Mutating a nanobody against a Staphylococcaceae cupin protein

The target was a cupin domain-containing protein from Staphylococcaceae: MIYNEKNSLKIDNHFGGKGTIEIFKHVSKGDLDTIDMVANVVLPKGSSIGYHLHDKDAEIYNIVRGKGLFTDENKKEHIVGPNDCCVIKKGQSHGIENVGDEDLEFIAILF

The starting nanobody, numbered sequentially along its chain, was: EVQLVESGGGLVQAGGSLRLSCVASGITISDDILAWYRQPPGNERDWVATIFKDTPTYADSVKGRFTVSRDNAKNTLYLQMNSLEPEDTATYYCWDFDNNIWGQGTLVTVSS

The predicted pose of the binder on its target:
Amino acid sequence: MIYNEKNSLKIDNHFGGKGTIEIFKHVSKGDLDTIDMVANVVLPKGSSIGYHLHDKDAEIYNIVRGKGLFTDENKKEHIVGPNDCCVIKKGQSHGIENVGDEDLEFIAILF
Amino acid sequence: EVQLVESGGGLVQAGGSLRLSCVASGITISDDILAWYRQPPGNERDWVATIFKDTPTYADSVKGRFTVSRDNAKNTLYLQMNSLEPEDTATYYCWDFDNNIWGQGTLVTVSS
Repeated sequence: MIYNEKNSLKIDNHFGGKGTIEIFKHVSKGDLDTIDMVANVVLPKGSSIGYHLHDKDAEIYNIVRGKGLFTDENKKEHIVGPNDCCVIKKGQSHGIENVGDEDLEFIAILF
Repeated sequence: EVQLVESGGGLVQAGGSLRLSCVASGITISDDILAWYRQPPGNERDWVATIFKDTPTYADSVKGRFTVSRDNAKNTLYLQMNSLEPEDTATYYCWDFDNNIWGQGTLVTVSS
């Protein structure tokens, strides 16, 4: 089965981040047994997802386009771009900011 | 029908406290990402707090004064508001990220 959600969820200040981001949820909670979400996430210039804890879950951001600043579980900052894979393990915190001039887009997988 | 219904708003003196409730029906919110937003009169909607399962994150303007929590047995999200200030006056909304559902709002008025 092919899933391609065309309608975005627009979120202001997600986890205390800057601006309004868009999430295209292709796979939602309940669709699969072991994965809670697969989505394309678009951060316009200057926007971010605030630093937050994944207490009981893990997440992957696979960067599709743009330039991001990924803040890892140790508060260390990493510049990320296409094909970089950001891994957030259970018990870890993270945040991400668009630091480029174009949209930052990544595939988010939450499990 | 799936709904979020906020309650607990009202008139309170500066320095006072209120507890807002957001009761969900037609869905279970125990694992959802939930948030509180507020809209001051004549202004844009502002983010207040988000709870990711049991882990809260707060706007700087409310940190230390507001506490978000969830009671899974009652299918209810709470916002405990302490040390209220006139700038906290707003209509408060709860939001469920997983289901993309907003409540109707509850008005909080803080008088000096």

All structures and outcomes here were computed, and none was checked by experiment.

The first mutant combined D32E in CDR1 with T50K in CDR2. The nanobody's D32 had formed a salt bridge with target K29, and T50 had rested against target F15. Predicted affinity decreased sharply from the starting design, and no reliable pose emerged. A long, charged lysine may fit poorly against that phenylalanine, though the longer glutamate could also have been responsible.

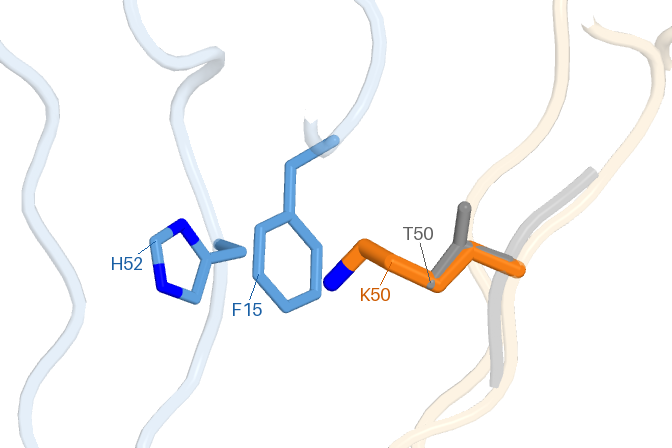
T50K laid onto the starting pose near target F15 and H52, with the old side chain gray, the new one orange and target residues blue. Throughout, dashed lines are the polar contacts of just the one model drawn; the discussion ignores those that don't recur across predictions.

F52T and D54N came next, both in CDR2. F52 had packed against the target's F15, H52, H54 and D57, while D54 had only grazed target K56. The pair was predicted to be neutral. T52 kept just F15, N54 leaned on target D55, and the nanobody's F97 picked up target K25. The ring's wider contacts seemed dispensable, unless these gains offset their loss.

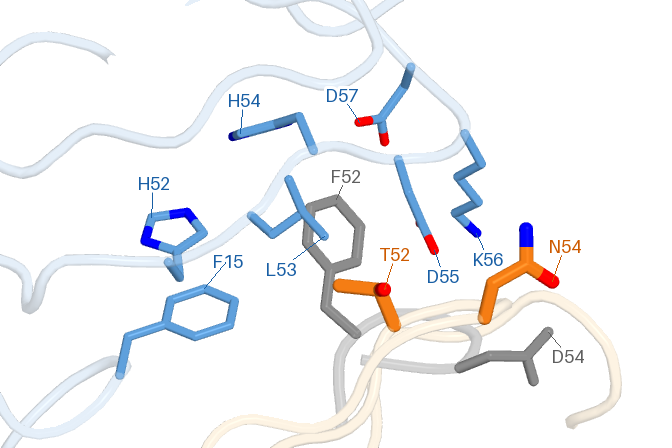
F52T and D54N beside target F15 and the stretch from H52 to D57.

Another mutant paired F52Y, at the same ring, with D98A in CDR3. D98 had made a backbone hydrogen bond to target K25 and a salt bridge with target K29. Predicted affinity hardly moved. Y52 kept the ring's packing on target F15, H52 and H54 and hydrogen-bonded to target D57. A98 barely reached target K25, which F97 now touched. The aspartate's salt bridge was apparently not essential.

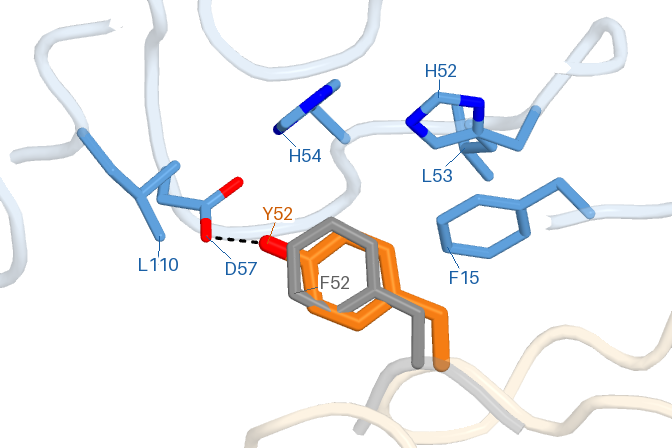
F52Y among target F15, H52, H54 and D57.

F97A removed a CDR3 ring that had nestled among the target's L9, I11, H14, I23 and M37. It was predicted to be severely damaging, and the complex could not be modelled with confidence. Alanine probably left this largely hydrophobic pocket unfilled.

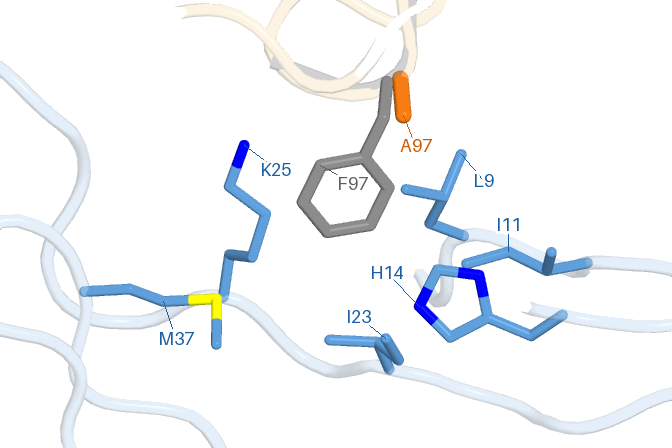
F97A laid onto the starting pose among target L9, I11, H14, I23 and M37.

F52W enlarged the CDR2 ring lying against target F15, H52, H54 and D57. The modelled interaction stayed about as strong. Tryptophan preserved those contacts and reached target L110, suggesting that the site had spare room but offered little reward for filling it.

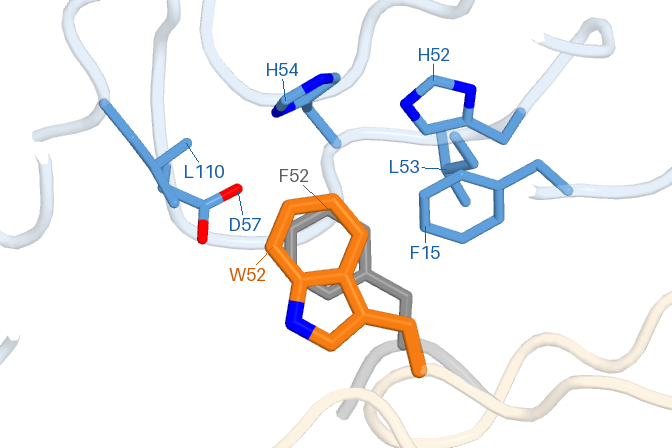
F52W with target F15, H52, H54, D57 and L110.

F97W made the same enlargement in CDR3, where phenylalanine sat between target L9, I11, H14, I23 and M37. This was predicted to diminish binding greatly, and no dependable pose was found. Since alanine had also fared badly, the pocket appeared to select for size, with the double ring probably too bulky.

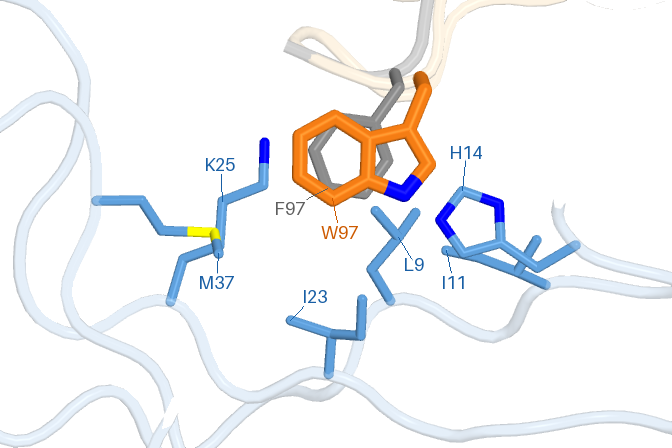
F97W beside target L9, I11, H14, I23 and M37.

D54T replaced the CDR2 aspartate that skimmed target K56. The mutation was predicted to be tolerated, without a gain. Threonine hydrogen-bonded to target D55, but a polar bond at the edge of an interface may do little more than replace one with water.

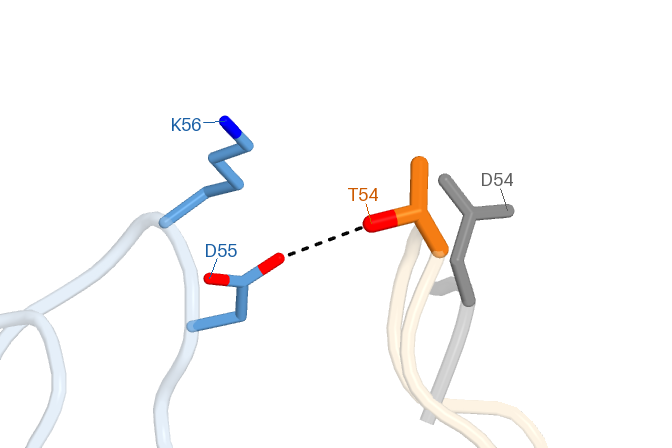
D54T next to target D55 and K56.

F97Y added a hydroxyl to the ring in the pocket around target I11 and I23. Predicted affinity was essentially unchanged. Tyrosine held on to the target's L9, I11, H14 and I23 and traded M37 for K25, while the nanobody's D98 lost its backbone bond to that lysine. A single six-membered ring seemed to be what the pocket accepted.

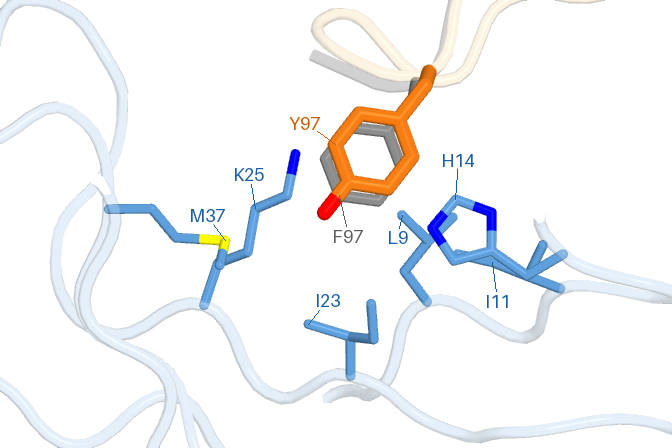
F97Y with target L9, I11, H14, I23, K25 and M37.

N100L altered a CDR3 asparagine that had packed against target L9. The modelled interaction got much weaker, with no trustworthy pose. The contacts do not explain this, since leucine would seem a natural partner for leucine. Asparagine may have been supporting the loop's shape.

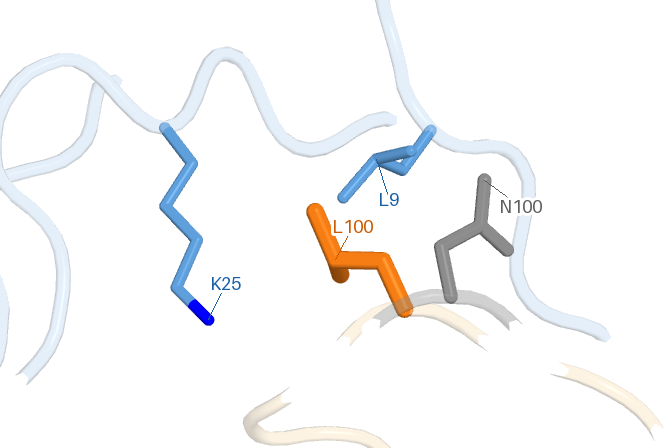
N100L near target L9 and K25.

F52V put a small, branched side chain in place of the ring that met target F15, H52, H54 and D57. Its predicted effect was neutral. V52 touched only F15. Elsewhere, the nanobody's T55 gained a hydrogen bond to target D55, I33 lost target F15, and W47 lost target N13. Position 52 again looked permissive. No mutation had yet been kept, so the starting design remained the running best.

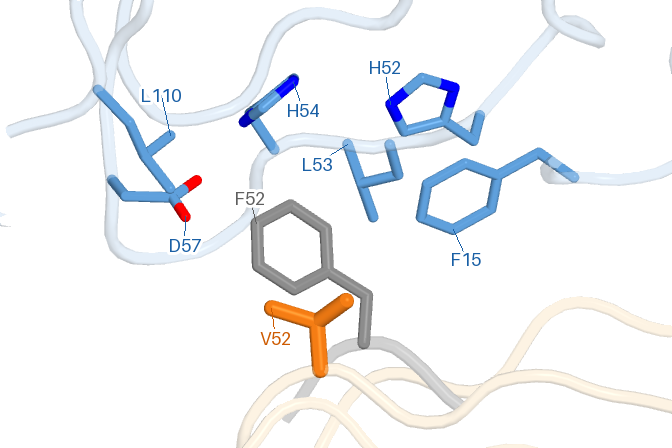
F52V facing target F15, H52, H54 and D57.

T57Y in CDR2 was then combined with D98W in CDR3. T57 had only brushed the target's F15, Y51 and H52, and D98 had bonded to target K25 and K29. Predicted affinity increased greatly, and this mutant became the running best. Y57 packed against target F15 and H52 and hydrogen-bonded to the backbone of target L53. W98 retained the backbone bond to target K25 and spread over target K29, D36, M37 and L110.

The nanobody's R45 also gained a salt bridge with target D12, while D32 lost its bridge to target K29, F52 left target D57, and T55 drew back from target L53. The large rings probably covered surface that the smaller residues had left exposed, although neither mutation was tested alone.

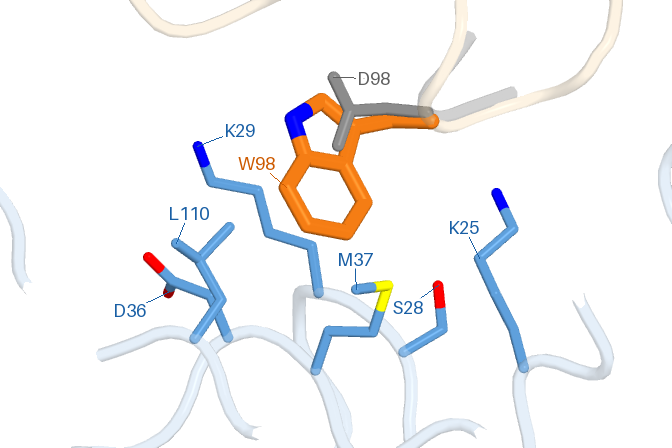
D98W among target K25, K29, D36, M37 and L110.

On this new background, I33V in CDR1 was joined by N99Y in CDR3. I33 had packed on target F15, and N99 had lightly touched target K25. Together they were predicted to be strongly deleterious. V33 still met F15, and Y99 found no stable partner. These small contact changes leave the size of the loss unexplained.

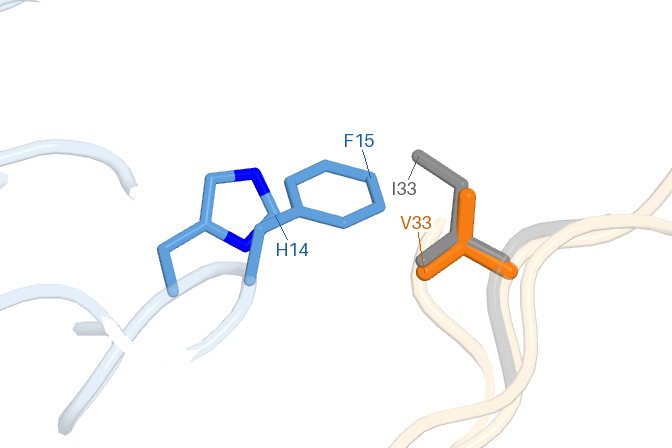
I33V beside target H14 and F15.

F52K introduced a positive charge where the ring now lay against target F15, H52 and H54. Predicted binding matched that of the running best, which stayed in place. Lysine kept F15, hydrogen-bonded to the backbone of target L53 and formed salt bridges with target D55 and D57, while the nanobody's R45 lost its bridge to target D12. Polar contacts seemingly stood in for ring packing, and F15 was the one partner shared by every residue tried here.

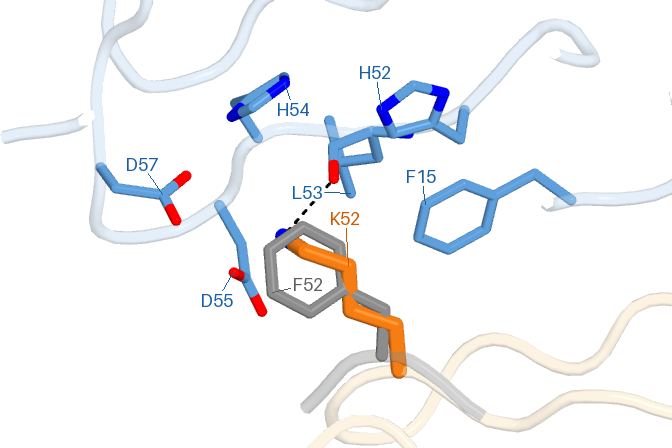
F52K with target F15, L53, D55 and D57.

D31N and I33Y changed CDR1, where D31 now barely met target K29 and I33 rested on target F15. The modelled interaction became far weaker. N31 remained marginal, and Y33 only grazed target H14 and F15. The nanobody's F52 shifted off target F15 toward target D57 and L110, and K53 gained a salt bridge with target D36, but Y37 and R45 lost their packing and salt bridge, respectively, with target D12. Tyrosine may have crowded the area around F15, though its effect was not isolated.

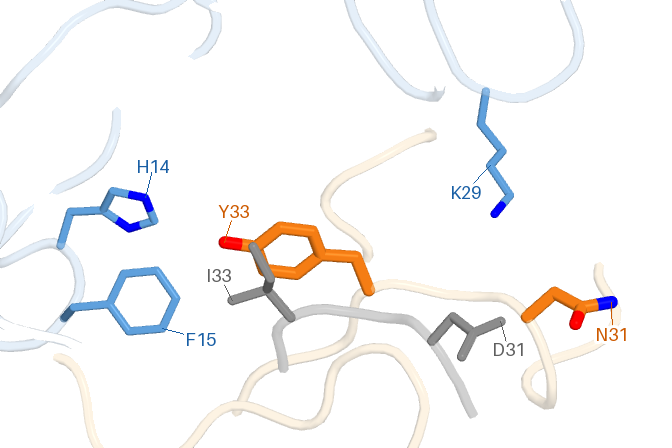
I33Y and D31N with target H14, F15 and K29.

D31L in CDR1 was paired with T55N in CDR2. The old residues had made only glancing contact, D31 with target K29 and T55 with target L53. The mutant was predicted to boost binding and took over as the running best. L31 had no lasting target contact, and N55 just brushed target L53 and D55. Their neighbors changed more: the nanobody's I29, S30 and D32 engaged target K29 through packing, a backbone hydrogen bond and a restored salt bridge, respectively. Y37's packing and R45's bridge with target D12 were lost. The benefit may have been indirect, through a resettling of CDR1.

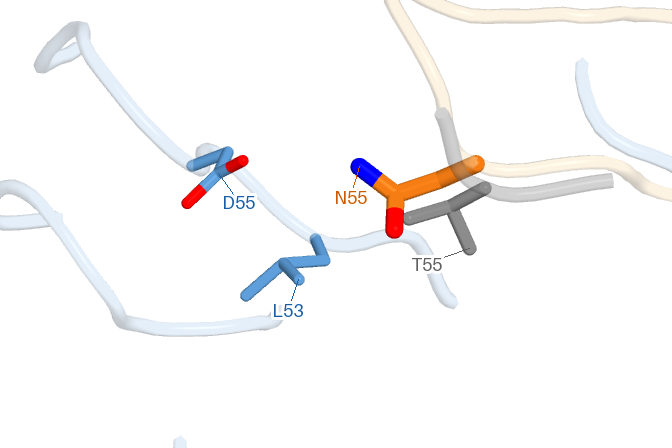
T55N near target L53 and D55.

K53Q removed a CDR2 charge that had formed a salt bridge with target D57. It was predicted to be advantageous and was kept. Glutamine packed against target D55 and K56, hydrogen-bonded to their backbones, and also bonded to target D57. An amide can both donate and accept hydrogen bonds, which probably suited this loop well enough to outweigh the lost bridge and a new close approach between the nanobody's D32 and the like-charged target D57.

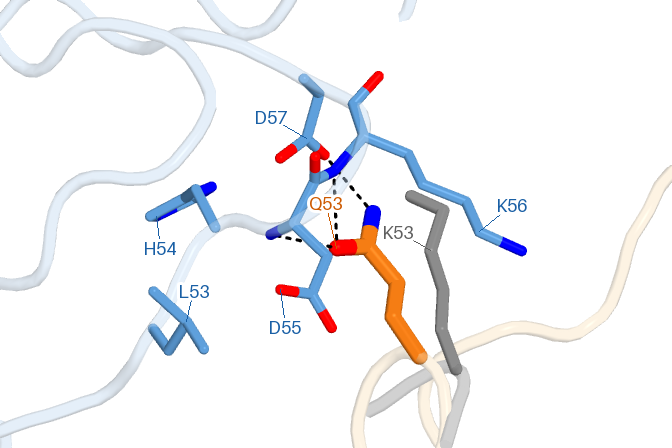
K53Q against the target stretch from L53 to D57.

The best design overall carried D31L, K53Q, T55N, T57Y and D98W, with a confidently modelled interface and predicted affinity far above the start: EVQLVESGGGLVQAGGSLRLSCVASGITISLDILAWYRQPPGNERDWVATIFQDNPYYADSVKGRFTVSRDNAKNTLYLQMNSLEPEDTATYYCWDFWNNIWGQGTLVTVSS

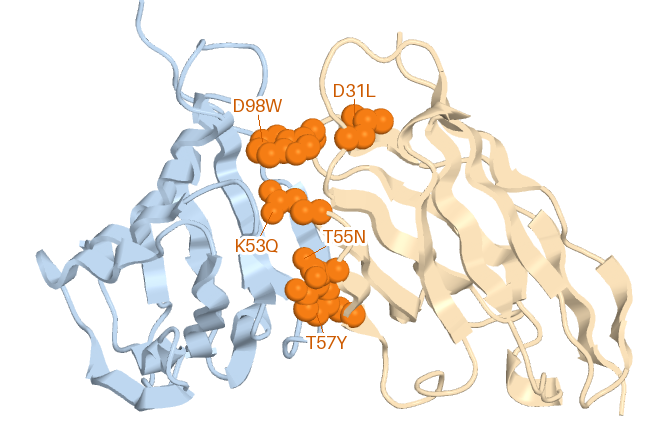
The final complex, with the target pale blue, the nanobody pale orange and the side chains that differ from the start as orange spheres.

For this target, the predictions favor a phenylalanine-sized ring at nanobody position 97, in the pocket of target L9, I11, H14 and I23, flanked by W95 and N100. They favor large aromatics at positions 57 and 98, tested only together, with tyrosine against target F15 and H52 and tryptophan over target K29, M37 and L110. Glutamine is preferred to lysine at position 53, facing the target's D55 to D57 loop, and the L31 and N55 pair appears to help indirectly. Positions 52 and 54 allow variety but offered no predicted gain.

The predictions argue against alanine or tryptophan at nanobody position 97 and leucine at 100. They also suggest leaving I33 and T50, near target F15, alone, although those were only changed alongside other mutations. Added salt bridges did not reliably raise predicted affinity, and a side chain's fit to its site seemed to matter more.